# Substitutions in a minibinder against a putative pre-16S rRNA nuclease

The target is a putative pre-16S rRNA nuclease from a Marinimicrobia bacterium, possibly a single domain of it.

Target sequence: MSRILGVDYGERRIGLALSDPFGIIAKPLTVIDRKKTPDYLSAILETAKEKDVNKIVVGVPFTLKGEHSKQTDIVKNFIDELFTLGKIQIIPIDERLSSVAAERSLQLQGVKTGHEKGRVDETAAAIILQEYLDSQS

Starting minibinder: NEELVELLRRMIRFFKRYFRRARRARGGGPLAPEDEAFLEVALSPVLDVHQKAFPEEGVPPEQFKRGLRKKLLRQ

Predicted complex (target, then binder):
């Protein structure tokens, strides 16, 4: 059974999450520090190959009014580059339709959320991926 | 473990068909009490087979049951 990879893209760090083989749960996987790993696109794709991933879910930030921001365009460009290099199906997820923004805000404030404190990036990826899994048949 | 994976696939397919049909029979509303009780007892056997098929996955039981419940009831 193939797995699904969740991605929370940042300009410094990229959070990854991975599904179980039957797509029931998502778990935090790792964080890629772009400063330590300049070729982060290849690192993501090598992880995908190692974990038998056939689909990648990427959170996309929008303004509350649904307009594109500079960050929105940066993430869309990341998606284009990742697909061009790896040819794996990529599903963009509108973060306004997700609880990930509220979760990030609470963790940044130090509030307990039921997720591991201090692992914001891969926790965000797991939230995005879990909500995608929950929406699938 | 190919046999366990196939068993797991068949269990999930059967429970999906059963509970989604039961919900549709009630217009998408809550399950009848007997079907709710059946759903609650169905989650453990599926978890057990999943754990045997993928022992290194280390799925947290309650997280798995919550995800599975949502998956079985999705319209």

Every structure and outcome here comes from prediction, and no affinity has been measured.

## G67A and K71E

Is the interaction with the target likely to be reinforced by G67A and K71E, both in the binder's third helix?

Result: No, likely undermined. In the starting design, Gly67 grazes the target's Ile24 and Lys71 packs against it. The mutant cannot be placed confidently, so its contacts offer no explanation. Reversing the charge at position 71 may be costly, but the substitutions are not separated here. The starting design remains the parent.

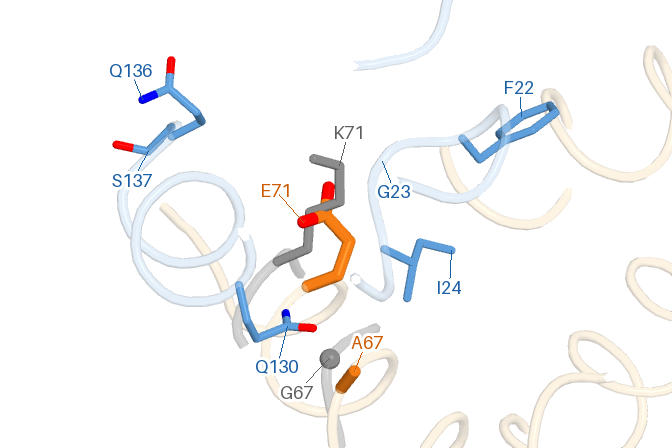
G67A and K71E near the target's Phe22, Gly23 and Ile24, with old side chains in gray, new ones in orange and target residues in blue. Each close-up shows one of several predicted models, with close polar atoms joined by dashes; only those that persist from model to model count as bonds in the text.

## E57D

Is E57D, in the loop before the binder's third helix, predicted to be affinity-enhancing, affinity-reducing or affinity-neutral?

Result: Affinity-enhancing, by prediction. Asp57 keeps the salt bridge to the target's Arg3 and the backbone hydrogen bond to Lys27, while giving up Glu57's packing on Asp20 and Pro21. The binder's Gly58 gains a backbone hydrogen bond to Lys27. The shorter acid may let the loop settle against this target strand. E57D joins the parent.

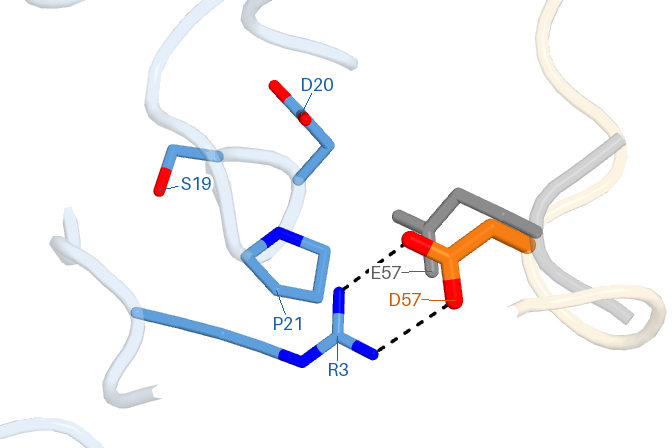
E57D with the target's Arg3, Asp20 and Pro21.

## K71R and R74E

Are K71R and R74E, near the binder's C-terminus, tolerated without loss of predicted affinity?

Result: No, much of the predicted affinity is lost. In the parent, Lys71 rests on the target's Ile24, while Arg74 packs on Ser135 and hydrogen-bonds to its backbone. No reliable pose emerges for the mutant. Glutamate cannot donate that bond, and arginine may be too bulky at position 71; either could be responsible. Neither is kept.

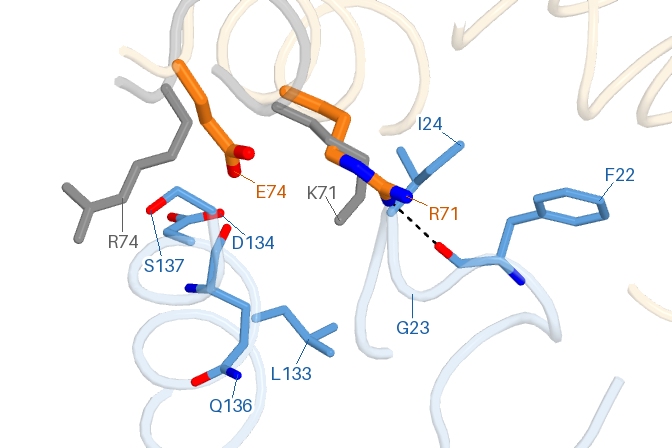
K71R and R74E with the target's Ile24, Leu133, Asp134 and Gln136.

## I12M

Which tag fits the predicted binding of I12M, in the binder's first helix: better, worse or tie?

Result: Worse, as modelled. Ile12 packs on the target's Phe22, and Met12 does so too while also reaching Ile24. The added contact does not explain the decline, though a flexible methionine may cost more to hold in place than a branched isoleucine. The parent keeps Ile12.

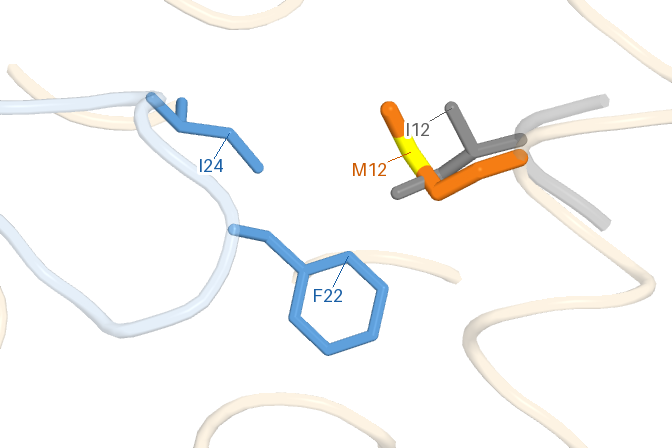
I12M beside the target's Phe22 and Ile24.

## G67A

Would G67A alone be expected to strengthen how the binder grips the target?

Result: Yes, it strengthens predicted binding. Where glycine only grazes the target's Ile24, alanine's methyl group packs against it. The binder's Lys71 also gains hydrogen bonds to the backbone of Leu133 and Gln136. Alanine probably fills a small gap and steadies the helix. This points to K71E as the liability in the earlier pair, although that parent still had Glu57. G67A is carried forward.

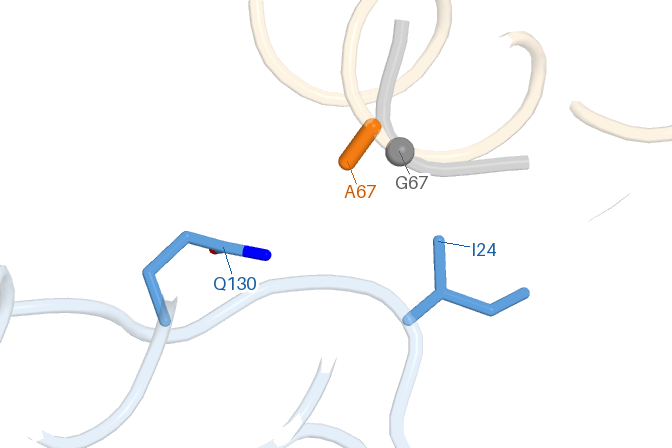
G67A with the target's Ile24 and Gln130.

## L8I and A67G

Are L8I in the binder's first helix and A67G in its third likely to reinforce the interaction?

Result: No, likely undermined, and severely. Ile8 packs on the target's Phe22 as Leu8 does, but the binder's Arg9 loses that ring. Gly67 hardly reaches Ile24, and Lys71 gives up Ile24 and the Leu133 backbone for the backbone of Phe22. New contacts from Arg74 to Gln136 and Ser137 do not compensate. Undoing a helpful substitution probably explains part of the loss, and isoleucine's branching may add to it. Both are discarded.

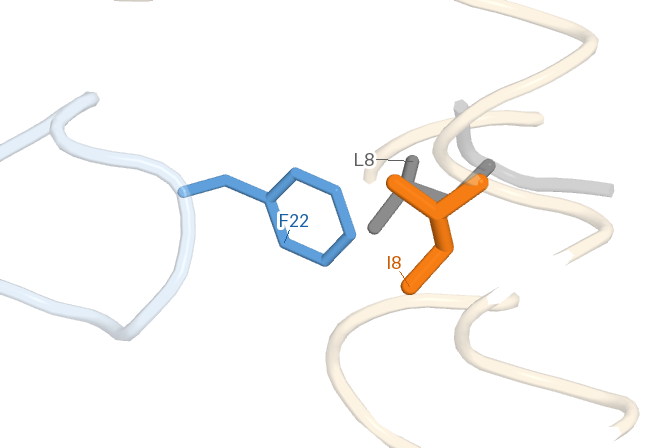
L8I against the target's Phe22.

## P60H

Does P60H, in the loop before the binder's third helix, count as enhancing, reducing or neutral for predicted affinity?

Result: Affinity-reducing in the model. Pro60 packs against the target's Lys27, whereas His60 finds no lasting contact. Proline also restricts the backbone, so it may help shape the loop for this strand. Pro60 stays.

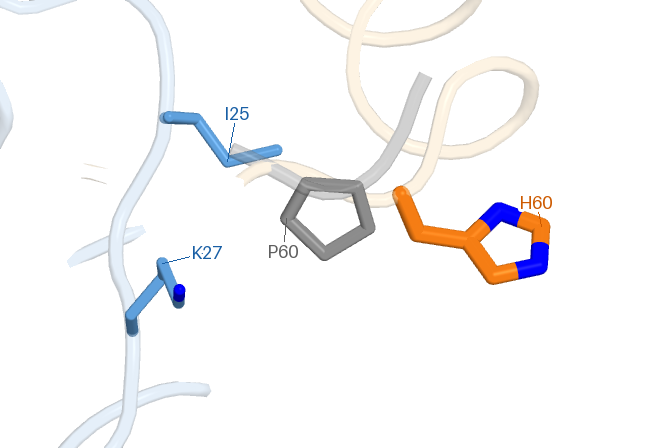
P60H near the target's Ile25 and Lys27.

## R20L

Is R20L, in the binder's first helix, tolerated without loss of computed affinity?

Result: No, computed affinity is lost. Arg20 only brushes Ser137, the target's C-terminal residue, and Leu20 makes no persistent contact. So light a touch explains little, though a positive charge may suit the end of the target chain. The parent is unchanged.

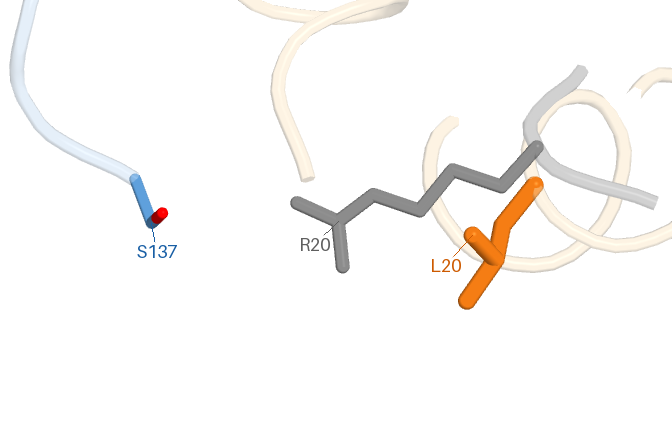
R20L near the target's Ser137.

## F64I

Is F64I, in the binder's third helix, predicted to bind better, worse or about the same?

Result: Far worse, by prediction. Phe64 lies across the target's Ile24 and Ile25, and with isoleucine the binder has no dependable pose. Both side chains are hydrophobic, so the size and flat shape of the ring probably matter for covering this patch. Phe64 is retained.

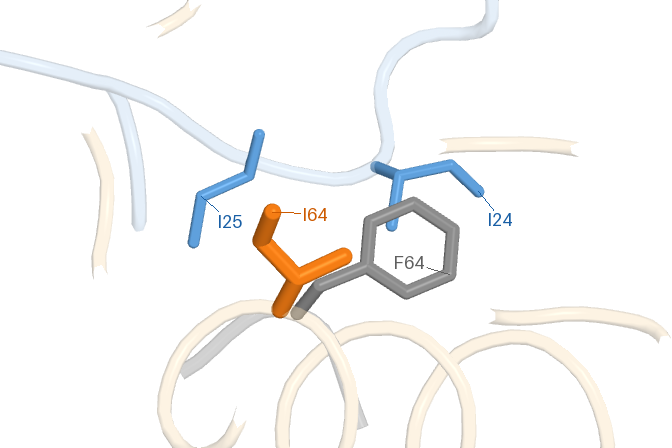
F64I with the target's Ile24 and Ile25.

## E56Q and K71Q

Would E56Q in the binder's loop and K71Q in its third helix tighten the modelled grip?

Result: No, the modelled grip weakens sharply. Position 56 makes no stable target contact with either residue. Lys71 packs on the target's Ile24 and bonds to the backbone of Leu133 and Gln136; Gln71 instead hydrogen-bonds to Asp134 and the backbone of Gly23 and Ile24. Losing lysine's reach and charge is the likelier cause, though an indirect effect of E56Q remains possible. Neither enters the parent.

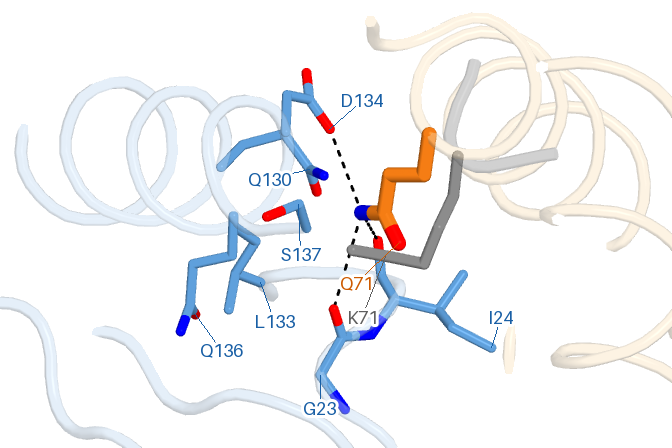
K71Q among the target's Gly23, Ile24, Leu133, Asp134 and Gln136.

## R20Q and R74F

Is the interaction likely to be reinforced by R20Q in the binder's first helix and R74F in its tail?

Result: No, likely undermined. Gln20 loses arginine's faint touch on the target's Ser137. Phe74 loses the packing on Ser135 and cannot replace arginine's hydrogen bonds to the Asp134 and Ser135 backbone. The binder's Gln75 picks up the Leu133 and Asp134 backbone and packs on Gln136, but Lys71 lets go of Leu133 and Gln136. This rearranged network seems a poorer fit, though the blame cannot be divided. Both arginines stay.

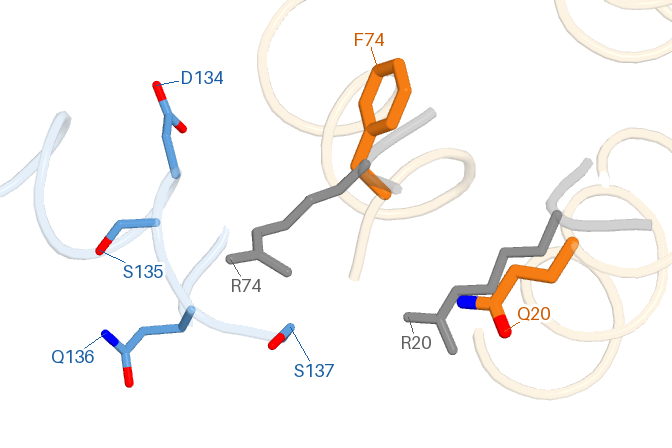
R20Q and R74F with the target's Asp134, Ser135, Gln136 and Ser137.

## R9I

How does R9I, in the binder's first helix, classify by predicted affinity: enhancing, reducing or neutral?

Result: Strongly affinity-reducing, as predicted. Both Arg9 and Ile9 pack on the target's Phe22. Farther away, the binder's Asp57 gains packing on Pro21 but loses its backbone hydrogen bond to Lys27. The local contacts do not account for so large a drop; arginine's long, charged side chain may suit the aromatic ring better. The parent keeps Arg9.

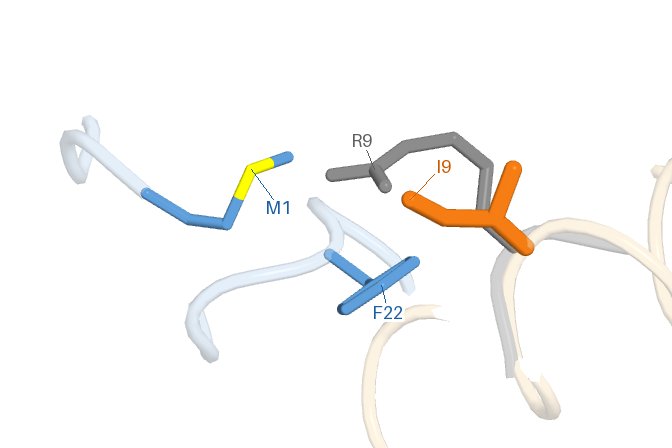
R9I with the target's Met1 and Phe22.

## A67M and K71M

Are A67M and K71M, a turn apart in the binder's third helix, tolerated without loss of modelled affinity?

Result: No, modelled affinity falls steeply. Ala67 and Lys71 both pack on the target's Ile24, and the mutant yields no trustworthy pose. Met67 may crowd the interface, while Met71 lacks the amino group that bonds to the Leu133 and Gln136 backbone. Either could do the damage, and both are dropped.

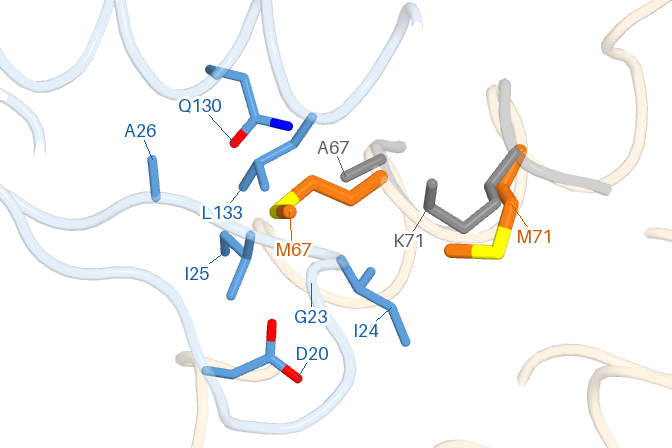
A67M and K71M, laid onto the parent's pose, with the target's Ile24, Gln130 and Leu133.

## A67K

Does A67K earn a better, worse or tie for predicted binding?

Result: Worse, by a wide predicted margin. Alanine sits against the target's Ile24, but with lysine the binder's placement is uncertain. A long, charged side chain probably fits badly in a hydrophobic spot that a methyl group already fills. Ala67 remains.

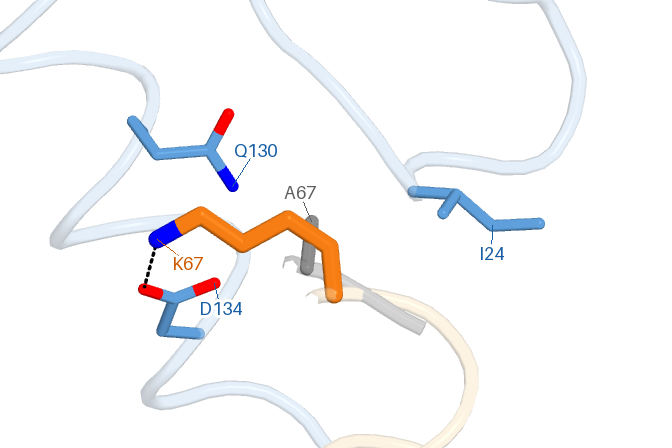
A67K with the target's Ile24, Gln130 and Asp134.

## A67W

Would A67W be expected to strengthen the binder's hold?

Result: No, the expected hold is much weaker. Alanine's packing on the target's Ile24 gives way to a complex that cannot be modelled with confidence. Tryptophan is largely hydrophobic and fares badly too, suggesting that space is the main limit here. The parent keeps alanine.

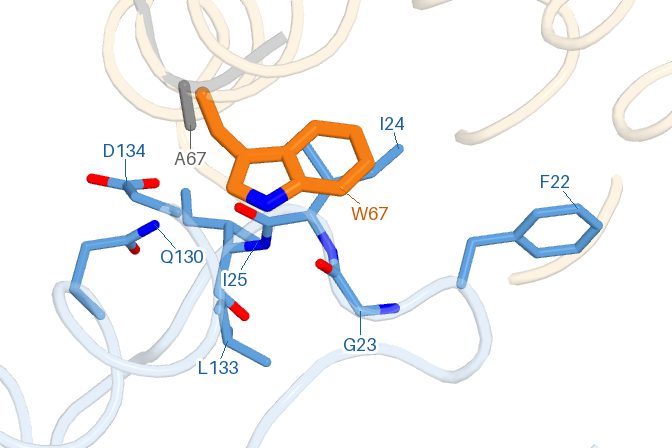
A67W, laid onto the parent's pose, with the target's Ile24, Gln130 and Leu133.

## H50Y and D57E

Are H50Y in the binder's second helix and D57E in the following loop likely to reinforce the interaction?

Result: No, likely undermined. Like His50, Tyr50 packs on and hydrogen-bonds to the target's Asp20, and it adds packing on Phe22. Glu57 keeps the links to Arg3 and Lys27 and packs on Pro21, but the binder's Leu68 loses Ile24. Undoing E57D could explain the decline, leaving tyrosine's own effect unknown. Neither is adopted.

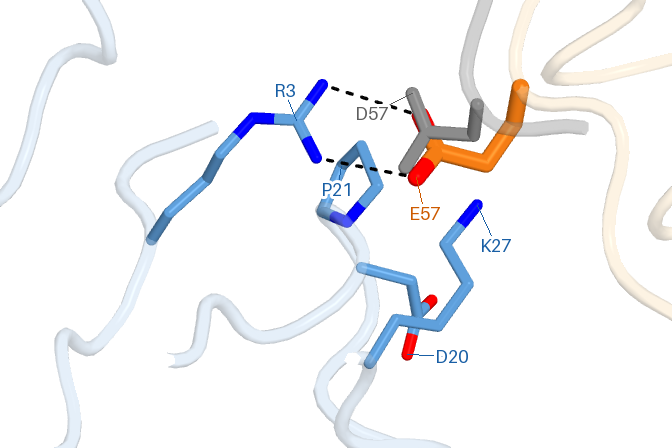
D57E with the target's Arg3, Asp20, Pro21 and Lys27.

## V59I and Q63A

Are V59I in the binder's loop and Q63A in its third helix predicted to enhance affinity, reduce it or leave it alone?

Result: Affinity-enhancing, in the prediction. Ile59 packs on the target's Ile25, as Val59 does. Ala63 only skims Ile25, giving up glutamine's packing there and its hydrogen bond to the Ala26 backbone. The binder's Lys70 gains packing on Asp134. The larger residue at 59 may use room freed at 63, but neither can be credited alone. Both are carried forward.

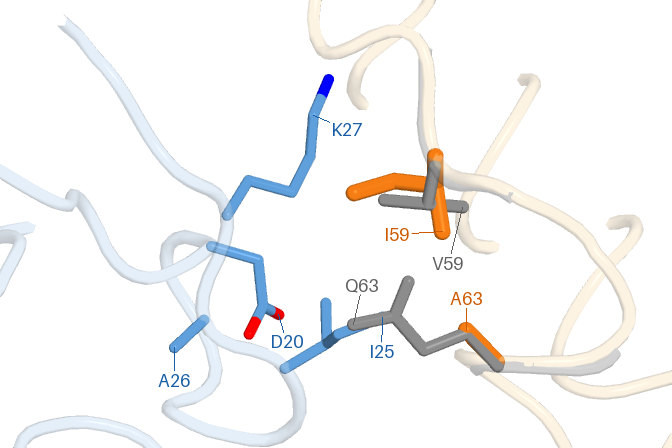
V59I and Q63A with the target's Ile25, Ala26 and Lys27.

## The best design

The best design combines E57D, V59I, Q63A and G67A. It is predicted to bind far better than the starting design, with a confidently modelled interface.

Final sequence: NEELVELLRRMIRFFKRYFRRARRARGGGPLAPEDEAFLEVALSPVLDVHQKAFPEDGIPPEAFKRALRKKLLRQ

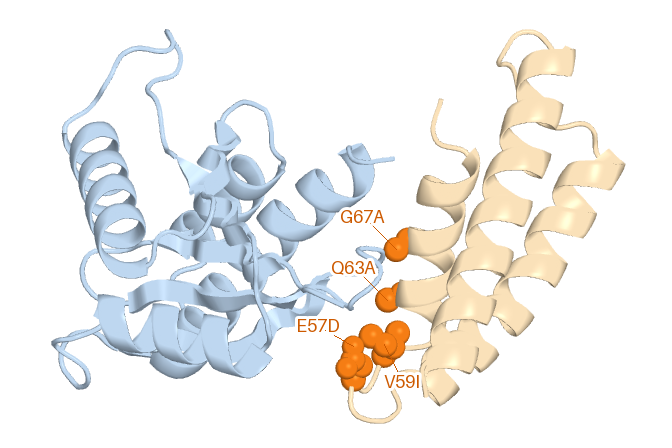
The whole final complex, with the target in pale blue, the binder in pale orange and side chains that differ from the start as orange spheres.

## What this target wants

The predictions favor close, well-fitted packing around the target loop that runs from Asp20 to Ile25. The binder's Val5, Leu8, Arg9, Ile12 and Phe54 surround Phe22, and His50 hydrogen-bonds to Asp20. Phe64, Ala67, Leu68 and Lys71 cover Ile24, while Ile59 and Phe64 meet Ile25. Shape appears to matter as much as hydrophobicity: a ring is preferred to isoleucine at 64, isoleucine to methionine at 12, and arginine to isoleucine at 9. Position 67 favors alanine, with glycine seemingly too small and lysine and tryptophan too large.

Along the binder's loop, the models favor a short acid at 57 for the target's Arg3, backbone bonds from 57 and 58 to Lys27, proline at 60, and Ile59 paired with Ala63.

At the target's C-terminal end, they favor long, positively charged side chains. The binder's Lys70 pairs with Asp134, and Lys16, Lys71 and Arg74 bond to the target backbone. Every mutant replacing Arg20, Lys71 or Arg74 fares worse, although the latter two are only ever changed alongside another residue. The predictions argue against removing these charges, crowding position 67, or assuming that an extra contact improves a design.